Fitting a nanobody to a bacterial acylphosphatase

The site on this bacterial acylphosphatase poses a mixed chemical problem. Two helices and their adjoining loops present nonpolar side chains, backbone carbonyls and charges of both signs within a small area. A binder has to cover the oily parts while giving partners to any polar groups it shuts away from water. No experiment stands behind what follows: the structures and the binding outcomes are all predictions.

Target sequence: MKRFRCYFSGRVQGVGFRFYVERAALGFPGLTGFVRNLADGRVEVVAEAEGPVLDAFLEALRGGDLGRNVRRLEVLEEKATGAFADFRITF

Starting nanobody: QVQLVESGGGLVQVGGSLRLSCVVSGSRSSLKFMGWYRQAPGKRREMVADILGEKGKLYAGSVKGRFTISRDNAKKTSYLQMNNVKPEDTGVYYCRLFEGGWYWGQGTQVTVSS

This is the structural model for those sequences.
Amino acid sequence: MKRFRCYFSGRVQGVGFRFYVERAALGFPGLTGFVRNLADGRVEVVAEAEGPVLDAFLEALRGGDLGRNVRRLEVLEEKATGAFADFRITF
Amino acid sequence: QVQLVESGGGLVQVGGSLRLSCVVSGSRSSLKFMGWYRQAPGKRREMVADILGEKGKLYAGSVKGRFTISRDNAKKTSYLQMNNVKPEDTGVYYCRLFEGGWYWGQGTQVTVSS
């Protein structure tokens, strides 16, 4: 069980990116966390799951039509806490 | 429009083997995120095996060592090889794919008999 804190930069706000993240997340086994817009124009994704699941999740987010809008992805590994019951869009 | 069609289900004796196939149509990309799920009567649909991108595979603990997931990207097909089947493997088996969203097949019945 790991936690990734991810920052997506580029044309990622106002284009449906958070909904795409949520849709993807809901299908990955045991994945919990949140996605939100940041005031500086980035999108923050915090996700907890087994390591291989997190890797696949990030690969899925970088693909597809909306993945082309991402100019930079920063990923920080943190200790998983089990703090999330599901995956949600937050504010 | 992406569609998934499962086949290969049926009756199999305890300890036997069965191979399920899932043919994908309408997809324009590789089959990077495919999986097999199953649902027994009165139970929730549960993960059996997932292909997680180019290299990753994940198996439920109850099938590890007995089932093998694979794919043939040229044929747009995923396979689930079920060996040494047990009564608890009985259920409807669904394949699924992530391609801009999650897509599911209609399912194929597997029944394990003694």
């Amino acid at each position: 069980m790991k936690r990734f804190r991810c920052y997506f930069s580029g044309r990622v706000q106002g284009v449906g990116f958070r909904f795409y993240v949520e849709r993807a997340a809901l299908g990955f086994p045991g994945l919990t966390g949140f996605v939100r817009n940041l005031a500086d124009g980035r999108v923050e994704v915090v996700a907890e799951a087994e390591g291989p699941v997190l890797d696949a999740f990030l690969e899925a987010l970088r693909g597809g039509d909306l993945g082309r809008n991402v100019r930079r992805l920063e990923v920080l590994e943190e200790k998983a806490t089990g703090a999330f019951a599901d995956f949600r869009i937050t504010f | 429009q992406v569609q998934l069609v499962e086949s290969g289900g049926g009756l199999v004796q305890v300890g036997g083997s069965l191979r399920l196939s899932c043919v994908v149509s309408g997809s324009r990309s590789s089959l990077k995120f495919m999986g097999w799920y199953r649902q027994a009567p009165g139970k929730r649909r549960e993960m059996v095996a997932d292909i997680l991108g180019e290299k990753g595979k994940l198996y439920a603990g109850s099938v590890k060592g007995r089932f093998t997931i694979s794919r043939d990207n040229a044929k747009k097909t995923s396979y689930l090889q079920m060996n040494n089947v047990k009564p608890e493997d009985t259920g409807v088996y669904y394949c699924r794919l992530f391609e801009g969203g999650w897509y599911w097949g209609q399912g194929t019945q597997v029944t394990v008999s003694s």

Numbering runs sequentially along each chain, without an antibody numbering scheme. Each round mutates the baseline, the best nanobody so far, and is judged against it. The nanobody's binding loops are CDR1, CDR2 and CDR3.

Problem 1. This round combines F33->Y in CDR1, L52->Y in CDR2 and G101->H in CDR3. F33 rests against target F28, A56, E59 and A60, L52 meets target V53 and A56, and G101 grazes target R23. Do the mutations reduce predicted affinity?

Solution. Yes, it seems to fall sharply, and the baseline stays. No reliable bound structure emerges. All three residues grow larger and more polar, which may crowd the interface, but their effects cannot be separated.

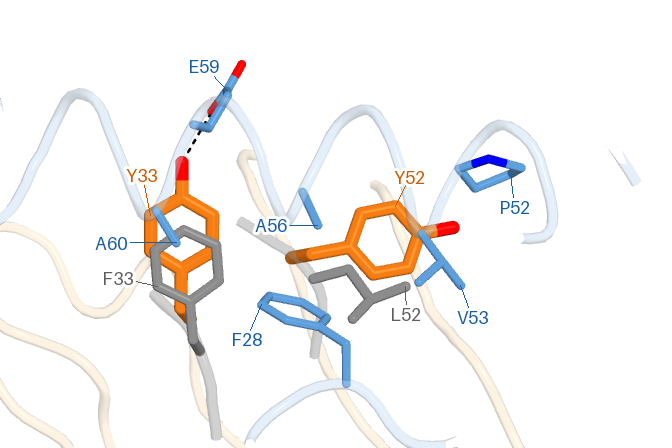
F33->Y and L52->Y near target F28, V53, A56, E59 and A60, with old side chains gray, new ones orange and target residues blue. Dashes in these pictures mark polar contacts in a single prediction; a bond that most other predictions lack is treated as absent in the text.

Problem 2. L52->E replaces the CDR2 leucine lying against target V53 and A56. Is the variant predicted to outcompete the baseline?

Solution. No, plausibly it would lose by a wide margin, so leucine stays. Its placement on the target is uncertain. A carboxylate is costly to strip of water, and these nonpolar neighbours probably offer nothing in return.

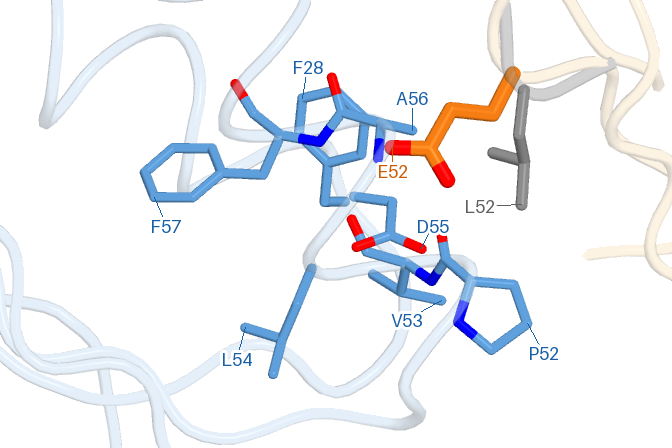
L52->E laid onto the earlier pose, near target F28, V53, D55 and A56.

Problem 3. R96->E and G101->E both alter CDR3. R96 hydrogen-bonds to the backbone of target G27, and G101 brushes target R23. Is the variant a worse binder in the model?

Solution. Yes, it is predicted to be far worse and is discarded. The model finds no convincing complex. Glutamate cannot donate a hydrogen bond to a backbone carbonyl as arginine can, a likely cost, though G101->E may contribute.

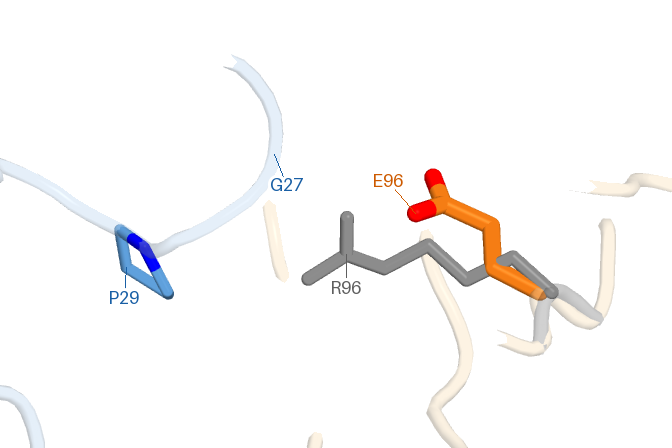
R96->E laid onto the earlier pose, beside target G27 and P29.

Problem 4. W102->F changes a CDR3 tryptophan that hydrogen-bonds to the backbone of target R23 and A24 and covers target G27 and F28. Does it reduce predicted affinity?

Solution. Yes, affinity seems to drop steeply, and tryptophan stays. No dependable pose remains. Phenylalanine is aromatic but smaller and lacks the indole NH, so it probably gives up both surface and hydrogen bonding.

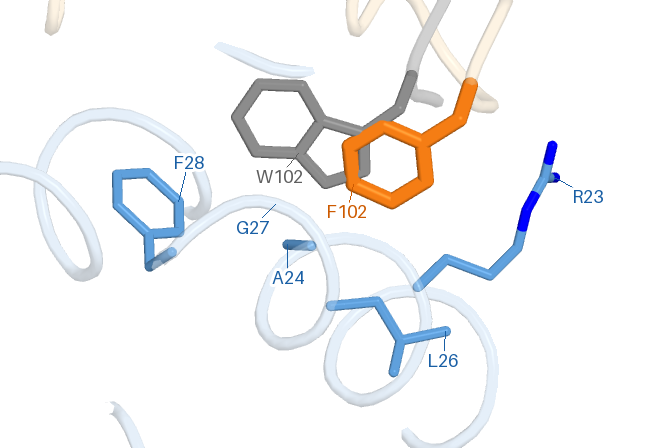
W102->F beside target R23, A24, G27 and F28.

Problem 5. G56->S and L58->K both lie in CDR2. G56 has no lasting target contact, while L58 leans on target P29. Would the variant be expected to outcompete the baseline?

Solution. Plausibly not; they look evenly matched, and the baseline stays. S56 just reaches target P52, while K58 holds no steady contact. A small gain may offset a small loss, or neither may matter much here.

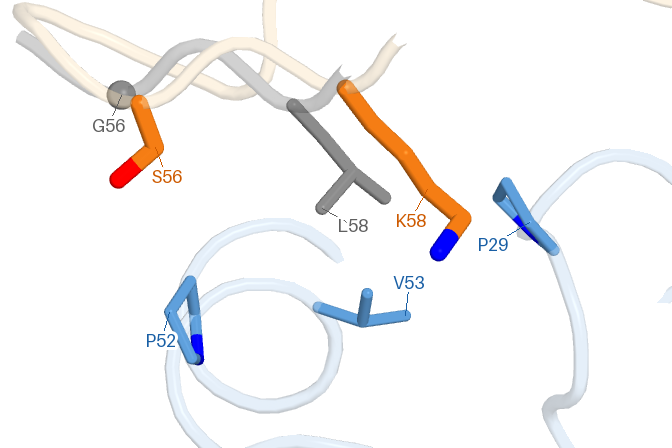
G56->S and L58->K near target P29, P52 and V53.

Problem 6. F98->T and G100->D change CDR3. F98 nestles against target Y20, A24 and A60, and the backbone of G100 hydrogen-bonds to target R23. Is predicted binding worse?

Solution. Yes, the model rates it much worse, and both mutations are dropped. No trustworthy pose appears. Threonine probably leaves the ring's space unfilled, and aspartate may repel nearby target D65; either could be responsible.

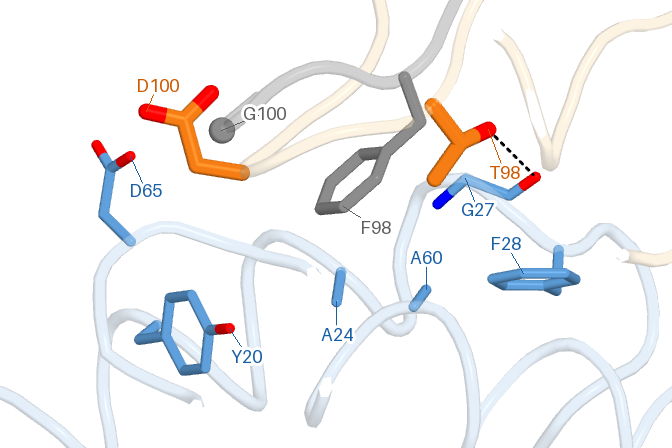
F98->T and G100->D near target Y20, A24, A60 and D65.

Problem 7. D50->E and L58->A alter two CDR2 residues at target P29, which D50 grazes and L58 rests on. Do they reduce predicted affinity?

Solution. Yes, affinity seems to decrease, leaving the baseline unchanged. The bound arrangement is uncertain. Trimming the leucine while lengthening an acid may leave the proline in less suitable company, but neither change is tested alone.

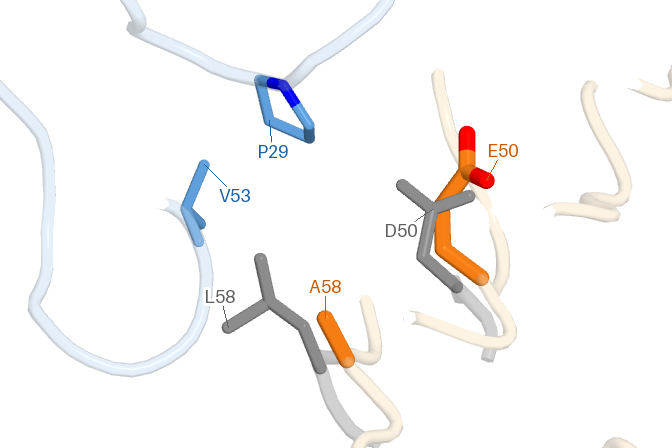
D50->E and L58->A near target P29 and V53.

Problem 8. G101->P replaces the CDR3 glycine that lightly touches target R23. Is the variant predicted to outcompete the baseline?

Solution. No, plausibly it would lose, so glycine stays. P101 has no persistent target contact. The lost touch seems too faint to explain this; more likely, proline restricts the backbone next to binder W102.

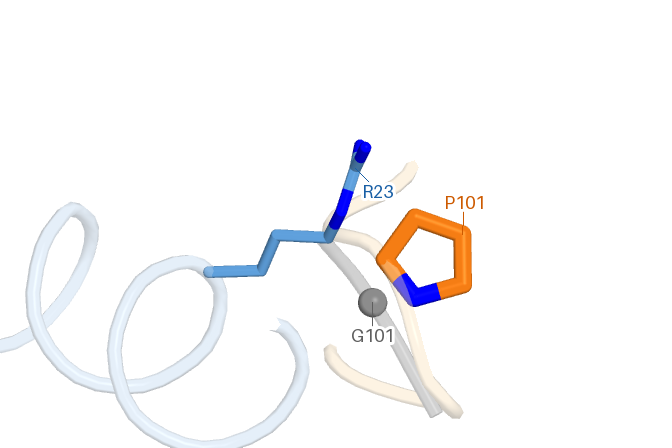
G101->P beside target R23.

Problem 9. G56->T adds a side chain at a CDR2 position with no steady target contact. Is the variant worse in the prediction?

Solution. No, it is predicted to be better and becomes the baseline. T56 settles against target P52, while binder L52 trades target A56 for P29. Threonine's extra methyl group probably gives it a hold on the proline ring that serine, in round 5, only approached.

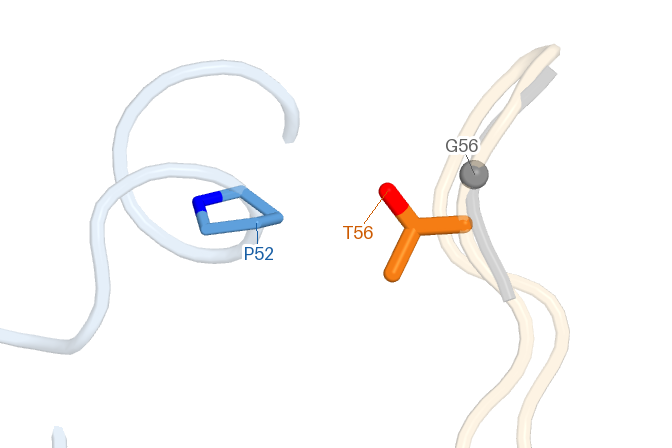
G56->T beside target P52.

Problem 10. This round joins L52->N and L58->D in CDR2 with G100->S in CDR3. L52 now contacts target F28 and P29, L58 also meets P29, and G100 skims target Y20 and R23. Do the mutations reduce predicted affinity?

Solution. Yes, it seems to fall greatly, and none is kept. The model cannot place the variant with confidence. Two polar replacements facing a nonpolar patch are the likely trouble, in line with round 2, although serine's share is unknown.

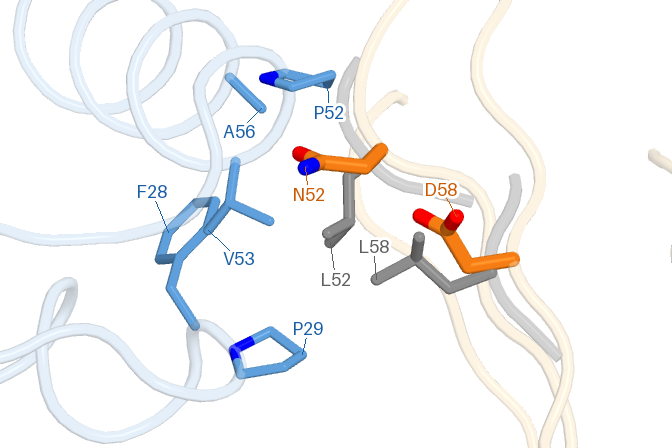
L52->N and L58->D laid onto the earlier pose, near target F28, P29 and V53.

Problem 11. E54->K in CDR2 accompanies F98->W and G100->N in CDR3. E54 sits near the like charge of target E59, F98 lies against target Y20, A24 and A60, and G100 skims target Y20 and R23. Would the variant be expected to outcompete the baseline?

Solution. Yes, plausibly it would, and all three mutations enter the baseline. K54 makes a backbone hydrogen bond to target E59. W98 keeps the old ring's partners and adds target R23. N100 bonds through its backbone to R23, lies against target D65, and hydrogen-bonds to that residue's side chain and backbone. Binder L52 lets go of target P29. Relieved repulsion, a broader ring and new hydrogen bonds could each help, so no single mutation earns the credit.

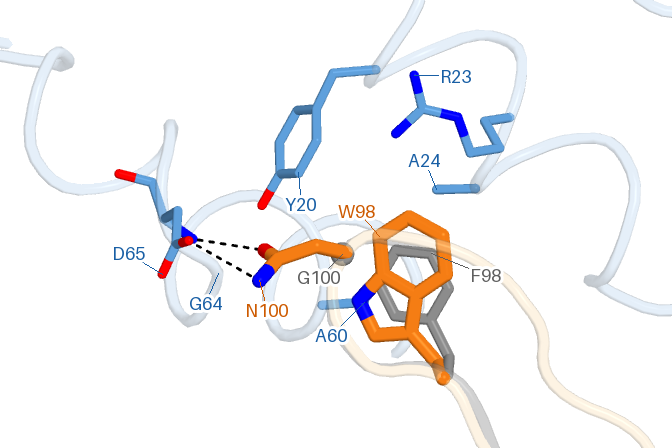
F98->W and G100->N among target Y20, R23, A24, A60 and D65.

Problem 12. W102->F is made in the current baseline, where W102 still bonds to the backbone of target R23 and A24 and lies over target G27 and F28. Is predicted binding worse?

Solution. Yes, it is computed to be far worse, and tryptophan stays. Again there is no credible pose. The added contacts elsewhere in CDR3 apparently cannot make up for the indole.

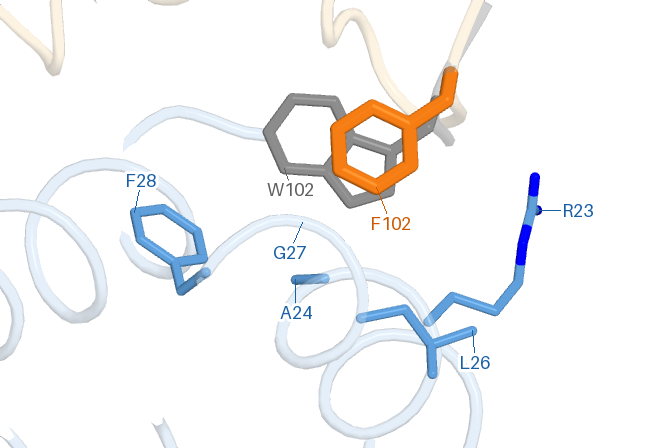
W102->F near target R23, A24, G27 and F28.

Problem 13. S30->D changes a CDR1 serine with no lasting target contact. Does it reduce predicted affinity?

Solution. No, affinity seems steady, and the baseline is retained. D30 also stays clear of the target, so its charge probably remains in water.

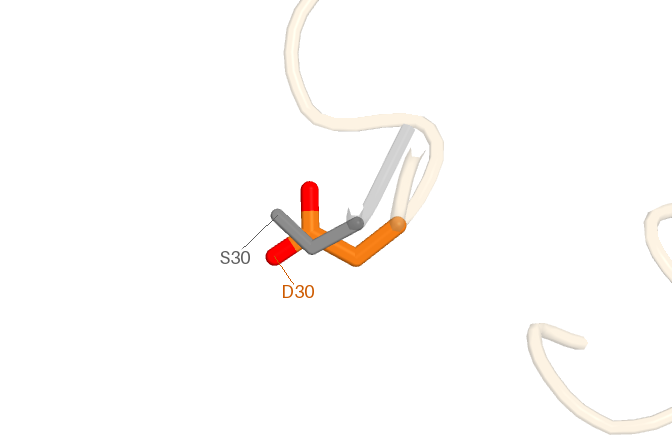
S30->D, with no target residue close enough to draw.

Problem 14. L58->K, now alone, replaces the CDR2 leucine resting on target P29. Is the variant predicted to outcompete the baseline?

Solution. No, plausibly it would lose, so leucine stays. K58 forms a salt bridge with target E50, but an exposed ion pair may not repay the lost proline contact. The even result in round 5 involved a different baseline and G56->S, so the cost seems to depend on context.

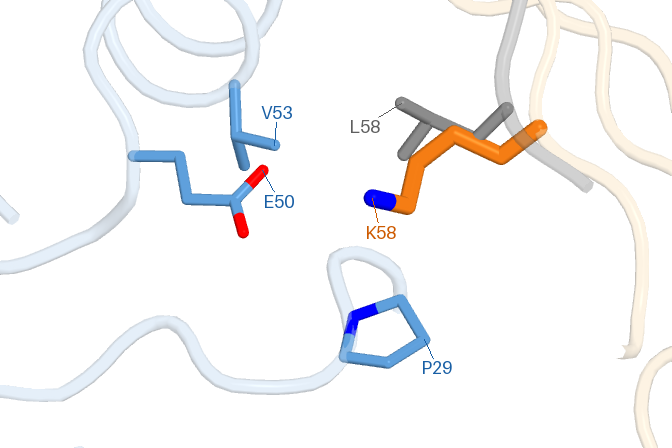
L58->K near target P29, E50 and V53.

Problem 15. D50->S and L58->E alter CDR2, where D50 grazes target P29 and L58 leans on it. Is the variant a worse binder in the model?

Solution. No, it is predicted to be about equivalent, and the baseline stays. The pose shifts, however. S50 brushes target A56 and E59, while E58 lies against target D55, A56 and E59 despite the like charges. Binder K32 gains target G63, and binder Y37 meets target P29 and bonds to the G27 backbone. Binder F33 and L52 lose target F28, and N100 loses its bond to the target D65 backbone. Gains and losses may roughly cancel.

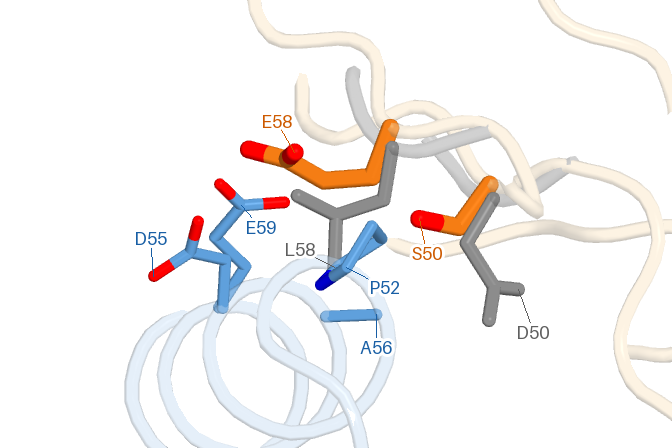
D50->S and L58->E near target P52, D55, A56 and E59, with the old binder laid onto the new pose.

Problem 16. R28->K in CDR1 comes with G53->S and K54->F in CDR2. R28 has no steady target contact, G53 grazes target E59, and K54 makes a backbone hydrogen bond to it. Do the mutations reduce predicted affinity?

Solution. Yes, it seems to drop heavily, and all are discarded. None of the new residues holds a target contact. Binder L52 gains target V53, but F33 loses target F28. Replacing the glycine or removing the positive charge may displace CDR2, though the cause is not isolated.

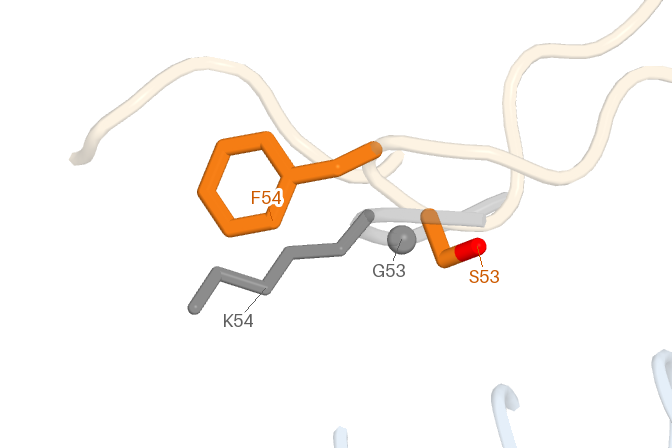
G53->S and K54->F, with the old binder laid onto the new pose and no target residue close enough to draw.

Problem 17. L52->V shortens the CDR2 leucine that contacts target F28. Would the variant be expected to outcompete the baseline?

Solution. No, plausibly it would lose badly, so leucine stays. V52 meets target A56 and E59 instead, binder L58 picks up target P52, and binder F33 loses target F28 and A56. Being nonpolar is apparently not enough: leucine's reach and shape may also keep F33 seated.

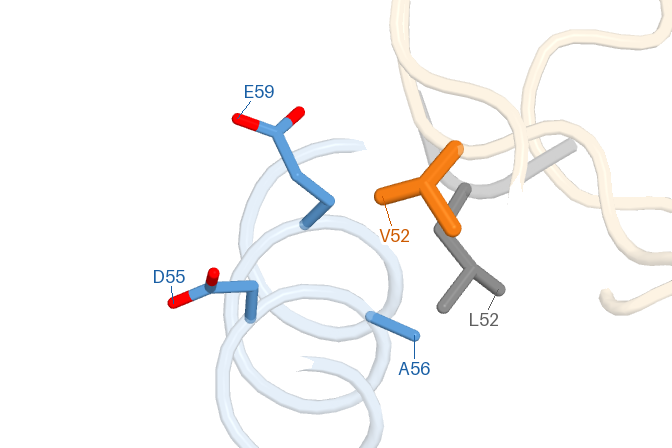
L52->V near target D55, A56 and E59, with the old binder laid onto the new pose.

Problem 18. F33->Y adds a hydroxyl to the CDR1 ring lying among target F28, A56, E59 and A60. Is predicted binding worse?

Solution. Yes, the model rates it worse, and phenylalanine stays. Y33 keeps target F28, A56 and A60 and hydrogen-bonds to E59 and the A60 backbone. The contacts alone do not explain the decline; perhaps taking the hydroxyl out of water costs more than those bonds return.

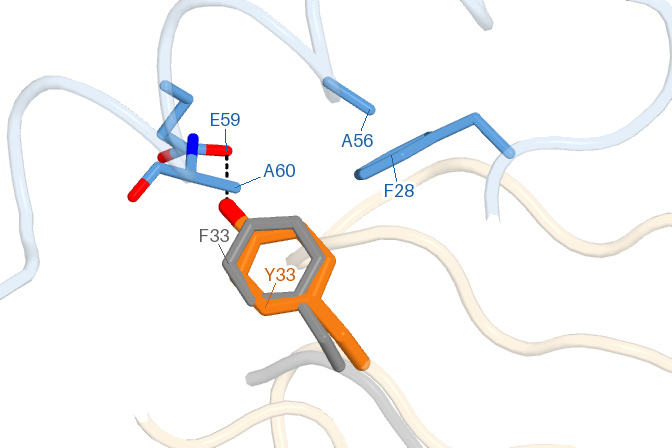
F33->Y among target F28, A56, E59 and A60.

Problem 19. M34->V in CDR1 and K57->T in CDR2 change residues with no steady target contact. Do they reduce predicted affinity?

Solution. No, affinity seems to increase, and both join the baseline. Neither new residue engages the target, so contacts give no explanation. Both are beta-branched and might steady the strands supporting neighbouring binder residues F33 and T56.

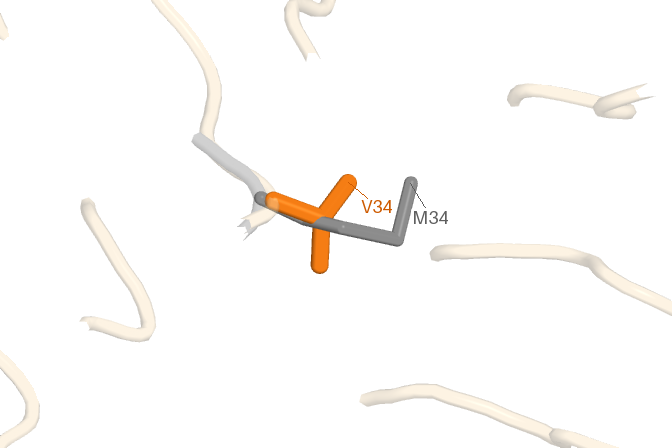
M34->V, with no target residue close enough to draw.

This last baseline is the best design overall. It carries M34->V, E54->K, G56->T, K57->T, F98->W and G100->N, and is predicted to bind far better than the start, with a confidently modelled interface.

Final nanobody: QVQLVESGGGLVQVGGSLRLSCVVSGSRSSLKFVGWYRQAPGKRREMVADILGKKTTLYAGSVKGRFTISRDNAKKTSYLQMNNVKPEDTGVYYCRLWENGWYWGQGTQVTVSS

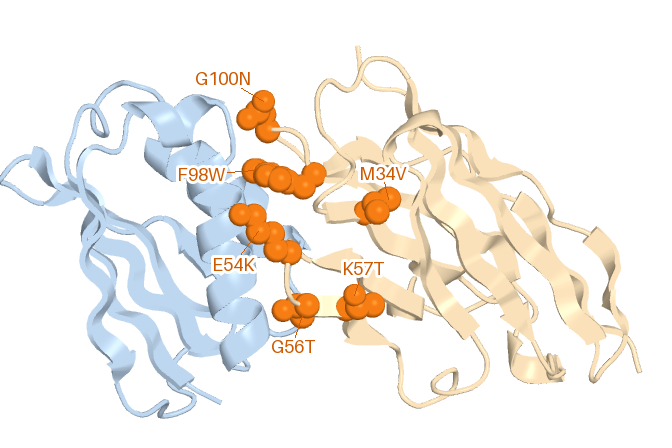
The whole final complex, with the target pale blue, the binder pale orange and the side chains that differ from the start as orange spheres.

The predictions favor a binder with a closely fitted nonpolar centre. Position 33 prefers phenylalanine against target F28, A56, E59 and A60, and position 52 prefers leucine against F28. Position 102 calls for tryptophan, which covers target G27 and F28 while bonding to the R23 and A24 backbone. A large aromatic at 98 suits target Y20, R23, A24 and A60, and threonine at 56 suits target P52.

Around that centre, the favored designs place hydrogen-bonding residues: binder R96 at the target G27 backbone, N100 at target R23 and D65, and K54 at target E59. Support for these, and for W98, V34 and T57, comes from combined mutations and is less certain.

The predictions argue against an acidic or shorter side chain at binder position 52, phenylalanine at 102 and proline at 101. They also caution against valuing a new polar contact for its own sake: Y33 adds hydrogen bonds and K58 adds a salt bridge, yet each is predicted to bind less well than the nonpolar residue it replaces.